# Shaping a minibinder against tryptophan decarboxylase 2-like

The starting design is an 81-residue minibinder that lays its second and third helices against tryptophan decarboxylase 2-like from Branchiostoma floridae. All structures and binding outcomes here are computational predictions, and none comes from an experiment.

The target, possibly one domain of the protein: MWLPLKMFGVGVFREALKEKLLLARYFHGKLKETGQFELPLEPELSVVLFRATAPPGVNINNFNQQLLDGLNSDGKIFMTPAVLSDQFYLRVCVLCFKAHIDHIDLCFSLIQDKRLYLWESLRSDA

The starting design: VSSEEIEELFLDQVDKAYERLESFKSLSEEQKIDAIYSIAMQLENMIVDFRMQGLITKKELKELKKMIEEYIDIFMKELFN

Predicted complex (target, then binder):
Amino acid sequence: MWLPLKMFGVGVFREALKEKLLLARYFHGKLKETGQFELPLEPELSVVLFRATAPPGVNINNFNQQLLDGLNSDGKIFMTPAVLSDQFYLRVCVLCFKAHIDHIDLCFSLIQDKRLYLWESLRSDA
Amino acid sequence: VSSEEIEELFLDQVDKAYERLESFKSLSEEQKIDAIYSIAMQLENMIVDFRMQGLITKKELKELKKMIEEYIDIFMKELFN
Repeated sequence: MWLPLKMFGVGVFREALKEKLLLARYFHGKLKETGQFELPLEPELSVVLFRATAPPGVNINNFNQQLLDGLNSDGKIFMTPAVLSDQFYLRVCVLCFKAHIDHIDLCFSLIQDKRLYLWESLRSDA
Repeated sequence: VSSEEIEELFLDQVDKAYERLESFKSLSEEQKIDAIYSIAMQLENMIVDFRMQGLITKKELKELKKMIEEYIDIFMKELFN
């Protein structure tokens, strides 16, 4: 078989990877802009690692465990944990998404809504 | 853990991924693409773990990311030949 079909296939896949990287950078940027998340990695991978800041007096690992569990149990998006040096992070692999900006915006919206719900539920009354 | 040990761990995972390619050849085109994405995800997660543990620098992360892209190109060519 001559290479043009295989070259077009590799070229299409390489462009799809670039698109997913750009979506990961977009998602990283949206999280960073809120000021509500810690992002320990530069936006150079299709994996986005983050954790939400917690209310005063709330353990940040427990807060983010609840955030992950809530998002996964809602069943609209799925994320995995990454526990590194006793720090709990949420891991989103954009390679697993349909590579489209609408899905990224939905993911961000769901994270923000769940974070706010948990924040208001767990904060101490002023 | 030395840089040589980190590179060996990474390349062992690449070798394991390469060995799996034969089992992927009978898959549909869509399933082959999904399998390649899964391999890319596994390798990226590994270098993320290295970076977060302080086992590699930011520069080394970029180099390993480039290697992942090169190996994925090879896997695509092998799987869709």

Along binder helix 2, I36 and Y37 meet target F13, E44 hydrogen-bonds to target S46, and V48 and M52 cover a hydrophobic patch around target L41 and L49. Helix 3 runs from target E42 to target V10. Each design is compared with the parent sequence, meaning the best one so far.

## Around target F13 and L45

What happens if we change I to L at position 36, I to G at position 72 and M to Y at position 76? The predicted effect is strongly positive, and this becomes the parent sequence. L36 still rests on target F13, G72 nearly lets go of it, and Y76 adds target V12 to the F13 contact that methionine made. The ring may cover this hydrophobic spot better, but no single change can take the credit.

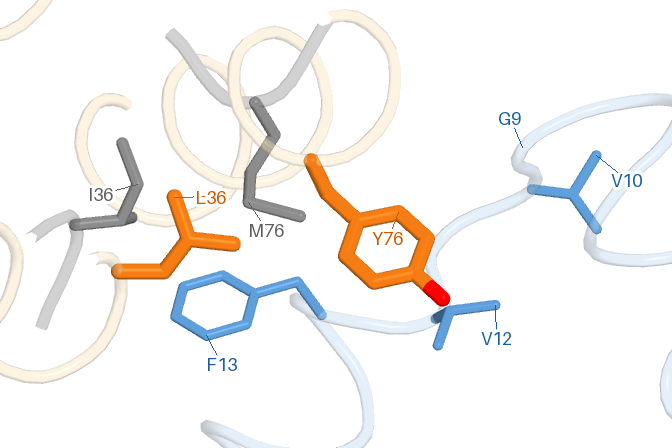
M to Y at position 76 and I to L at position 36 near target V12 and F13, with old side chains gray, new ones orange and target residues blue. Each close-up shows one of several predicted models, with close polar atoms joined by dashes; the text goes by what most predictions agree on, which may be fewer bonds.

How about Y to Q at position 37, E to A at position 44 and V to I at position 48? Here the predicted effect is strongly negative, and no reliable pose emerges. In the parent, Y37 lies against target F13, L17, K20 and L95, while binder E44 hydrogen-bonds to the backbone of target S46 and V47. Losing the ring and those bonds is a plausible cause.

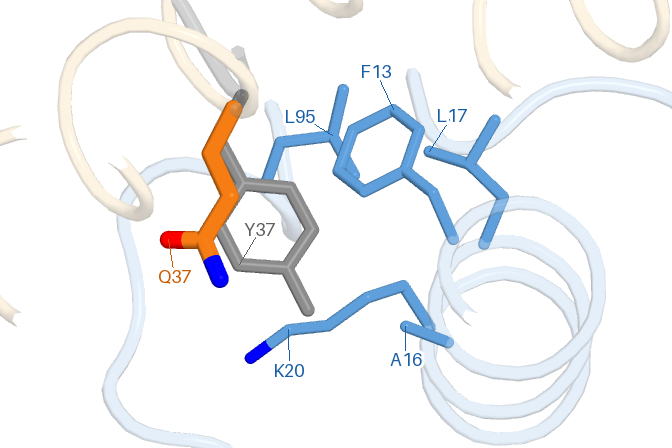
Y to Q at position 37, laid onto the parent's pose beside target F13, L17, K20 and L95.

What follows from L to F at position 36, K to R at position 62 and K to D at position 65? A large negative effect is predicted. F36 keeps target F13 and D65 forms a salt bridge with target K20, but R62 loses the lysine's contact with target E44. The pose shifts, and Y37 leaves target L17 and K20, so the new bridge may come at the expense of the wider fit.

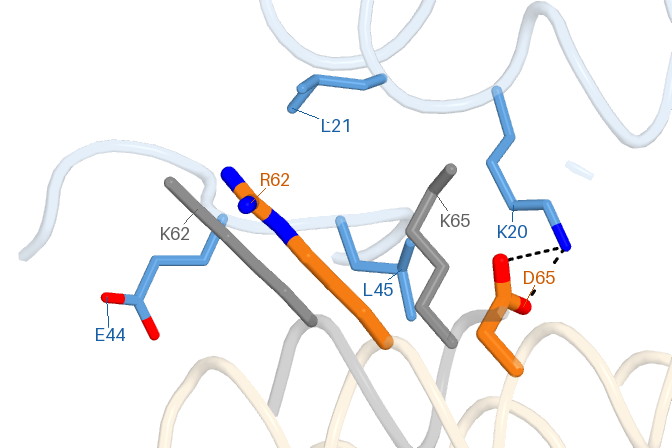
K to D at position 65 and K to R at position 62, with target K20, E44 and L45.

Suppose we change Y to F at position 37, V to R at position 48 and Y to F at position 76? The predicted effect is again strongly negative, with no dependable placement. The parent's V48 nestles among target L41, V47 and L49, where a long, charged arginine probably fits badly, though the lost hydroxyls could also contribute.

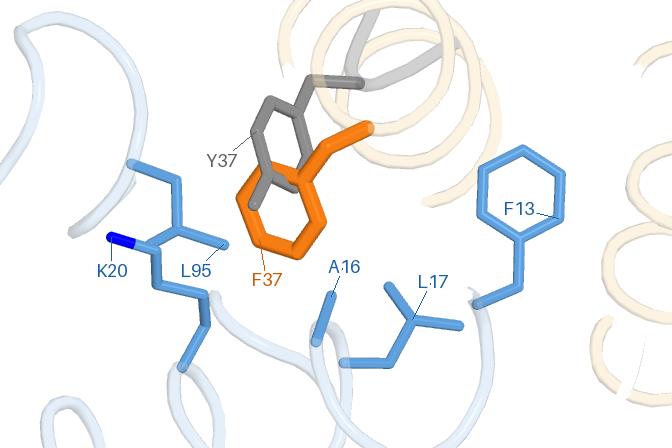
Y to F at position 37, with target F13, L17, K20 and L95.

What of K to F at position 58, L to V at position 61 and G to Q at position 72? The predicted effect is neutral, and the parent stays. F58 lies against target E42 and E44, V61 keeps target L45, and Q72 reaches target F13 and L17. Y76 meanwhile loses target V12, so gains and losses may cancel.

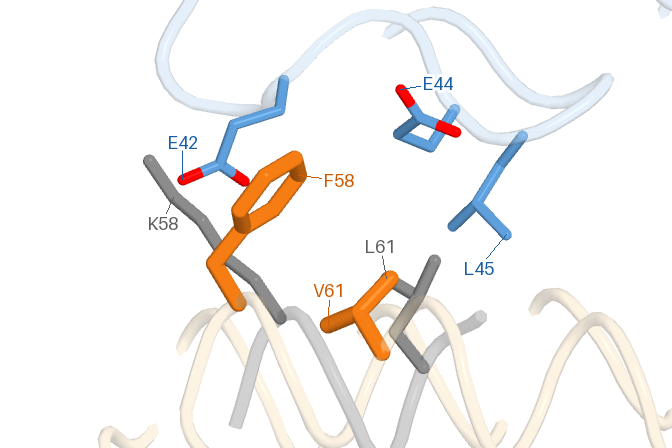
K to F at position 58 and L to V at position 61, with target E42, E44 and L45.

And Y to F at position 76 alone? Essentially no effect is predicted, so tyrosine is retained. Either ring covers target V12 and F13, suggesting that the hydroxyl adds little and that this change did not drive the earlier loss.

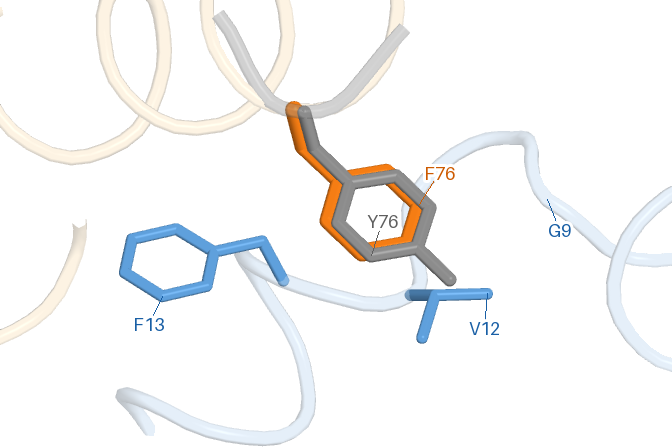
Y to F at position 76, with target G9, V12 and F13.

## Target R91 and the backbone near R14

Where do S to A at position 38, N to T at position 45 and K to E at position 77 lead? Their predicted effect is negative. Position 38 has no stable contact either way, and K77 only grazed target F8. T45 still touches target R91 but lacks asparagine's hydrogen bond to it, which seems the likeliest cost.

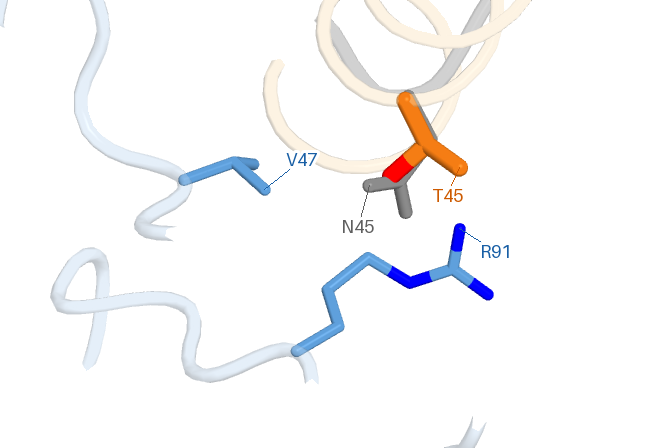
N to T at position 45, with target V47 and R91.

What would you expect from L to T at position 36, N to D at position 45 and D to Q at position 73? The predicted effect is strongly negative, and the binder's position becomes uncertain. Glutamine cannot reproduce D73's salt bridge with target R14, and threonine offers target F13 less hydrophobic surface. Either might outweigh any attraction between D45 and target R91.

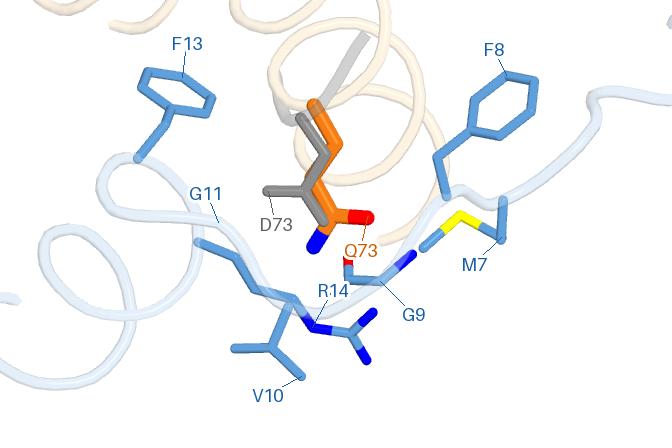
D to Q at position 73, with target G11, F13 and R14.

What if the only change is D to E at position 73? The predicted effect is positive, giving a new parent sequence. E73 gives up the salt bridge with target R14 but extends its backbone hydrogen bonding from R14 alone to target V12, F13 and R14. The first turn of a helix exposes amide groups, and the extra methylene probably lets the carboxylate reach them.

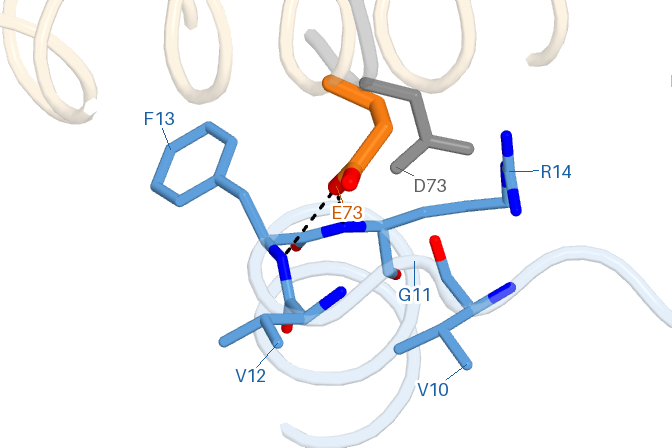
D to E at position 73, with target G11, V12, F13 and R14.

## The target's L45 loop and neighboring strands

How does a design fare with K to L at position 65, E to Q at position 70 and K to N at position 77? Its predicted effect is strongly negative. L65 keeps target L45 and adds target E44, Q70 bonds to the backbone of target L5, and position 77 stays unengaged. Elsewhere, binder I47, V48 and R51 lose contacts with target L45, L41 and E42, respectively, which may matter more than the gains.

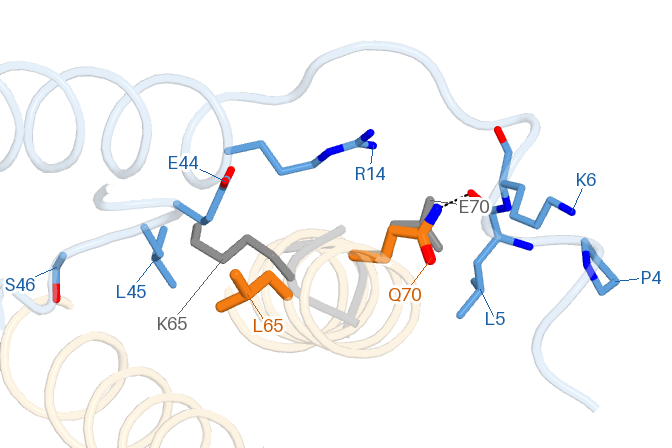
K to L at position 65 and E to Q at position 70, with target L5, E44 and L45.

What does E to Q at position 44 do alone? It has a negative predicted effect. Glutamine keeps the bond to the backbone of target S46 but loses those to the S46 side chain and the target V47 backbone. This site appears to prefer a carboxylate, whose oxygens both accept hydrogen bonds.

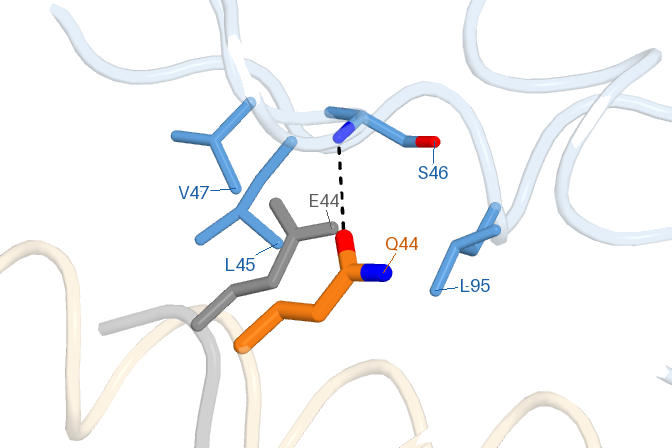
E to Q at position 44, with target L45, S46, V47 and L95.

What comes of D to I at position 49, M to V at position 52 and E to K at position 69? The effect is predicted to be strongly negative, without a trustworthy pose. The parent's M52 spans target P40, L41, L49, L84 and Y89, probably too wide a reach for valine. K69 also puts a positive charge where glutamate lay beside target K18.

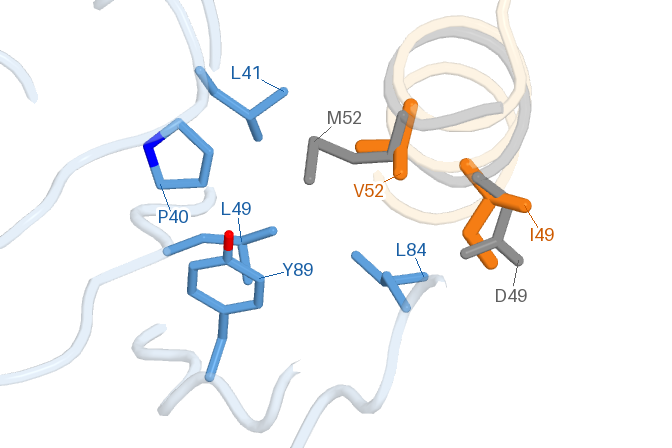
M to V at position 52 and D to I at position 49, laid onto the parent's pose near target L41, L49, L84 and Y89.

## Along target F13, L17 and L95

What about L to T at position 36, K to E at position 65 and E to Y at position 73? A strongly negative effect is predicted, and no convincing pose is found. Tyrosine probably cannot replace E73's bonds to the target backbone, although the other changes may also disturb contacts with target F13 and L45.

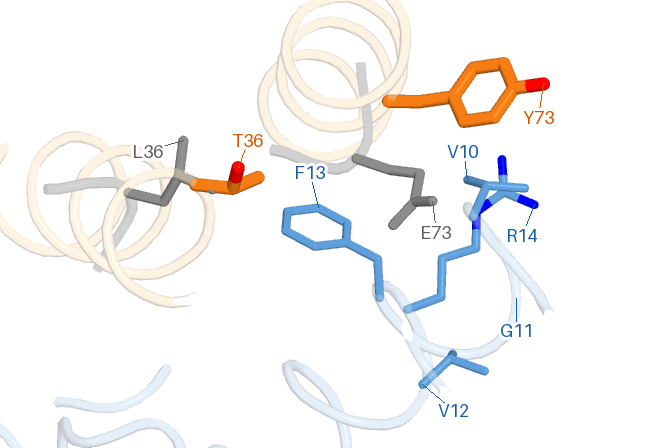
E to Y at position 73 and L to T at position 36, with target V12, F13 and R14.

Suppose instead A to F at position 40, E to M at position 69 and E to M at position 73? The predicted effect is negative. In a shifted pose, F40 presses on target L17 and L95, which alanine only brushed. However, M69 loses target K18 and M73 loses the backbone bonds, and the added hydrophobic contact apparently does not compensate.

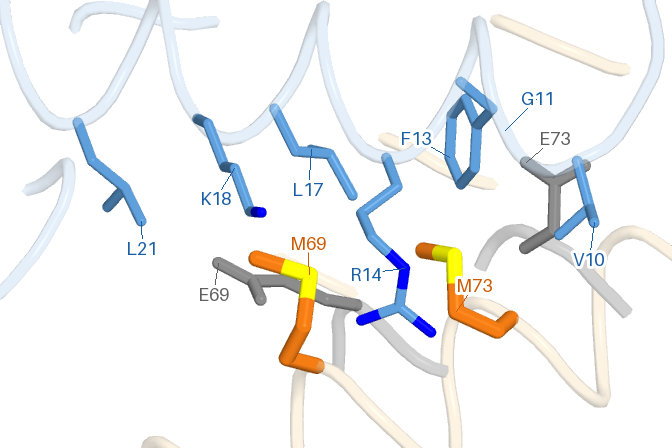
E to M at positions 73 and 69, with target F13, R14, L17 and K18.

How do A to G at position 40, N to H at position 45 and K to R at position 77 play out? Their predicted effect is strongly negative, leaving the pose unresolved. Glycine may loosen helix 2, and histidine may miss N45's bond to target R91. Position 77 has no lasting contact in the parent to suggest an explanation.

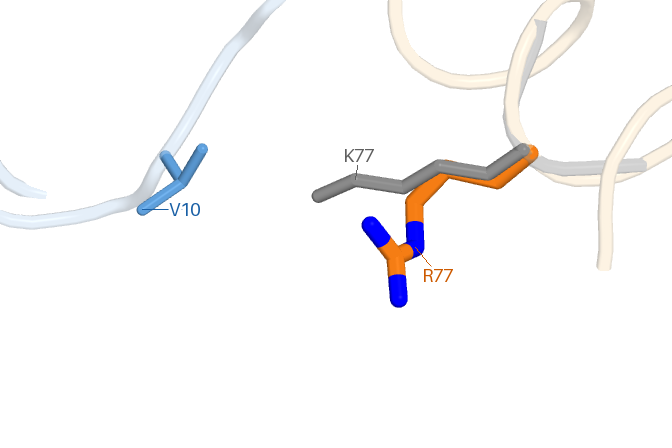
K to R at position 77, laid onto the parent's pose near target V10.

What would you expect from M to A at position 41, K to R at position 65 and E to D at position 70? The predicted effect is positive, and all three enter the parent sequence. Position 41 trades target C93 for L95, while R65 keeps target L45 and bonds to the backbone of target L17. D70 forms a salt bridge with target R14, whereas glutamate only skimmed target P4. The new polar contacts may help, but their shares cannot be separated.

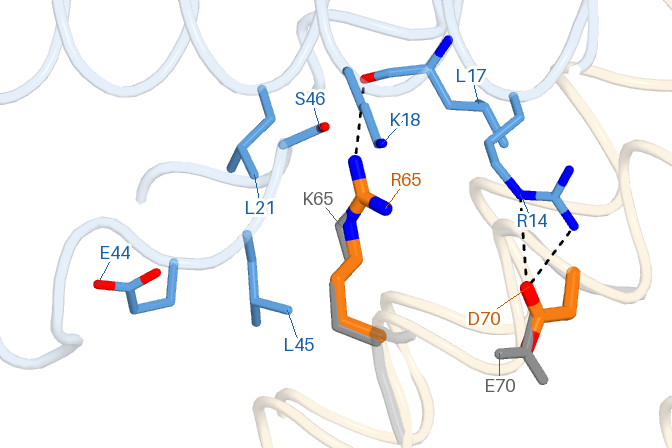
K to R at position 65 and E to D at position 70, with target R14, L17 and L45.

And L to N at position 36 by itself? A negative effect is predicted. Asparagine still touches target F13, but a polar amide is presumably a poorer partner for that ring than leucine.

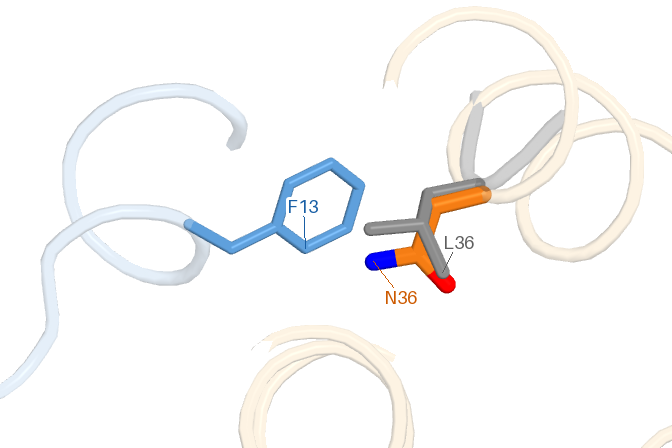
L to N at position 36, with target F13.

What happens with Y to I at position 37, E to S at position 44 and E to Q at position 73? The predicted effect is strongly negative, and the binder cannot be placed with confidence. The likely reason is that it loses the ring against target F13 and L17 along with both backbone-binding carboxylates.

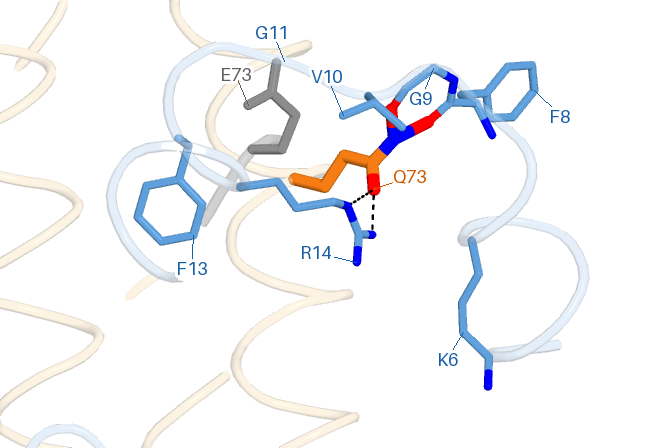
E to Q at position 73, with target G11, F13 and R14.

## What the whole interface favors

The best design carries L36, A41, R65, D70, G72, E73 and Y76. Relative to the start, the predicted effect is strongly positive, and the interface is modelled with confidence.

Its sequence: VSSEEIEELFLDQVDKAYERLESFKSLSEEQKIDALYSIAAQLENMIVDFRMQGLITKKELKELRKMIEDYGEIFYKELFN

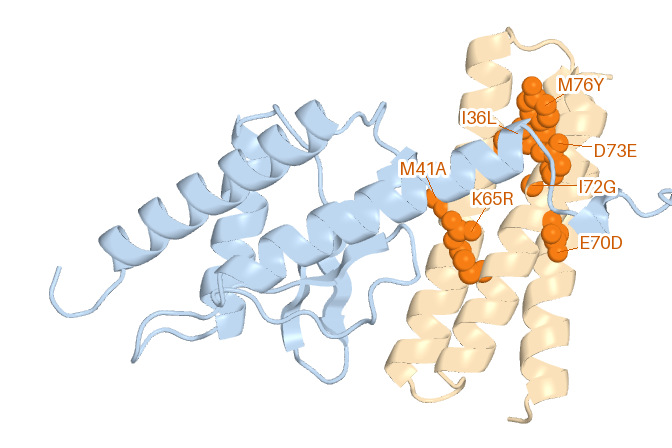
The whole final complex, with the target pale blue, the binder pale orange and side chains that differ from the start as orange spheres.

The predictions favor glutamate at binder positions 44 and 73, where it can hydrogen-bond to the target backbone, and leucine over a polar residue at position 36. Single changes support each of these choices. At position 76, tyrosine and phenylalanine serve about equally against target V12 and F13.

With less certainty, because these changes came in groups, the predictions favor tyrosine at binder position 37, valine at 48 and methionine at 52 on the hydrophobic patches. They also favor N45 facing target R91, R65 reaching the target backbone and D70 paired with target R14.

They argue against removing either key carboxylate, putting charge at position 48 or shortening position 52. Above all, they favor preserving the seating of helix 2 over adding contacts at its expense.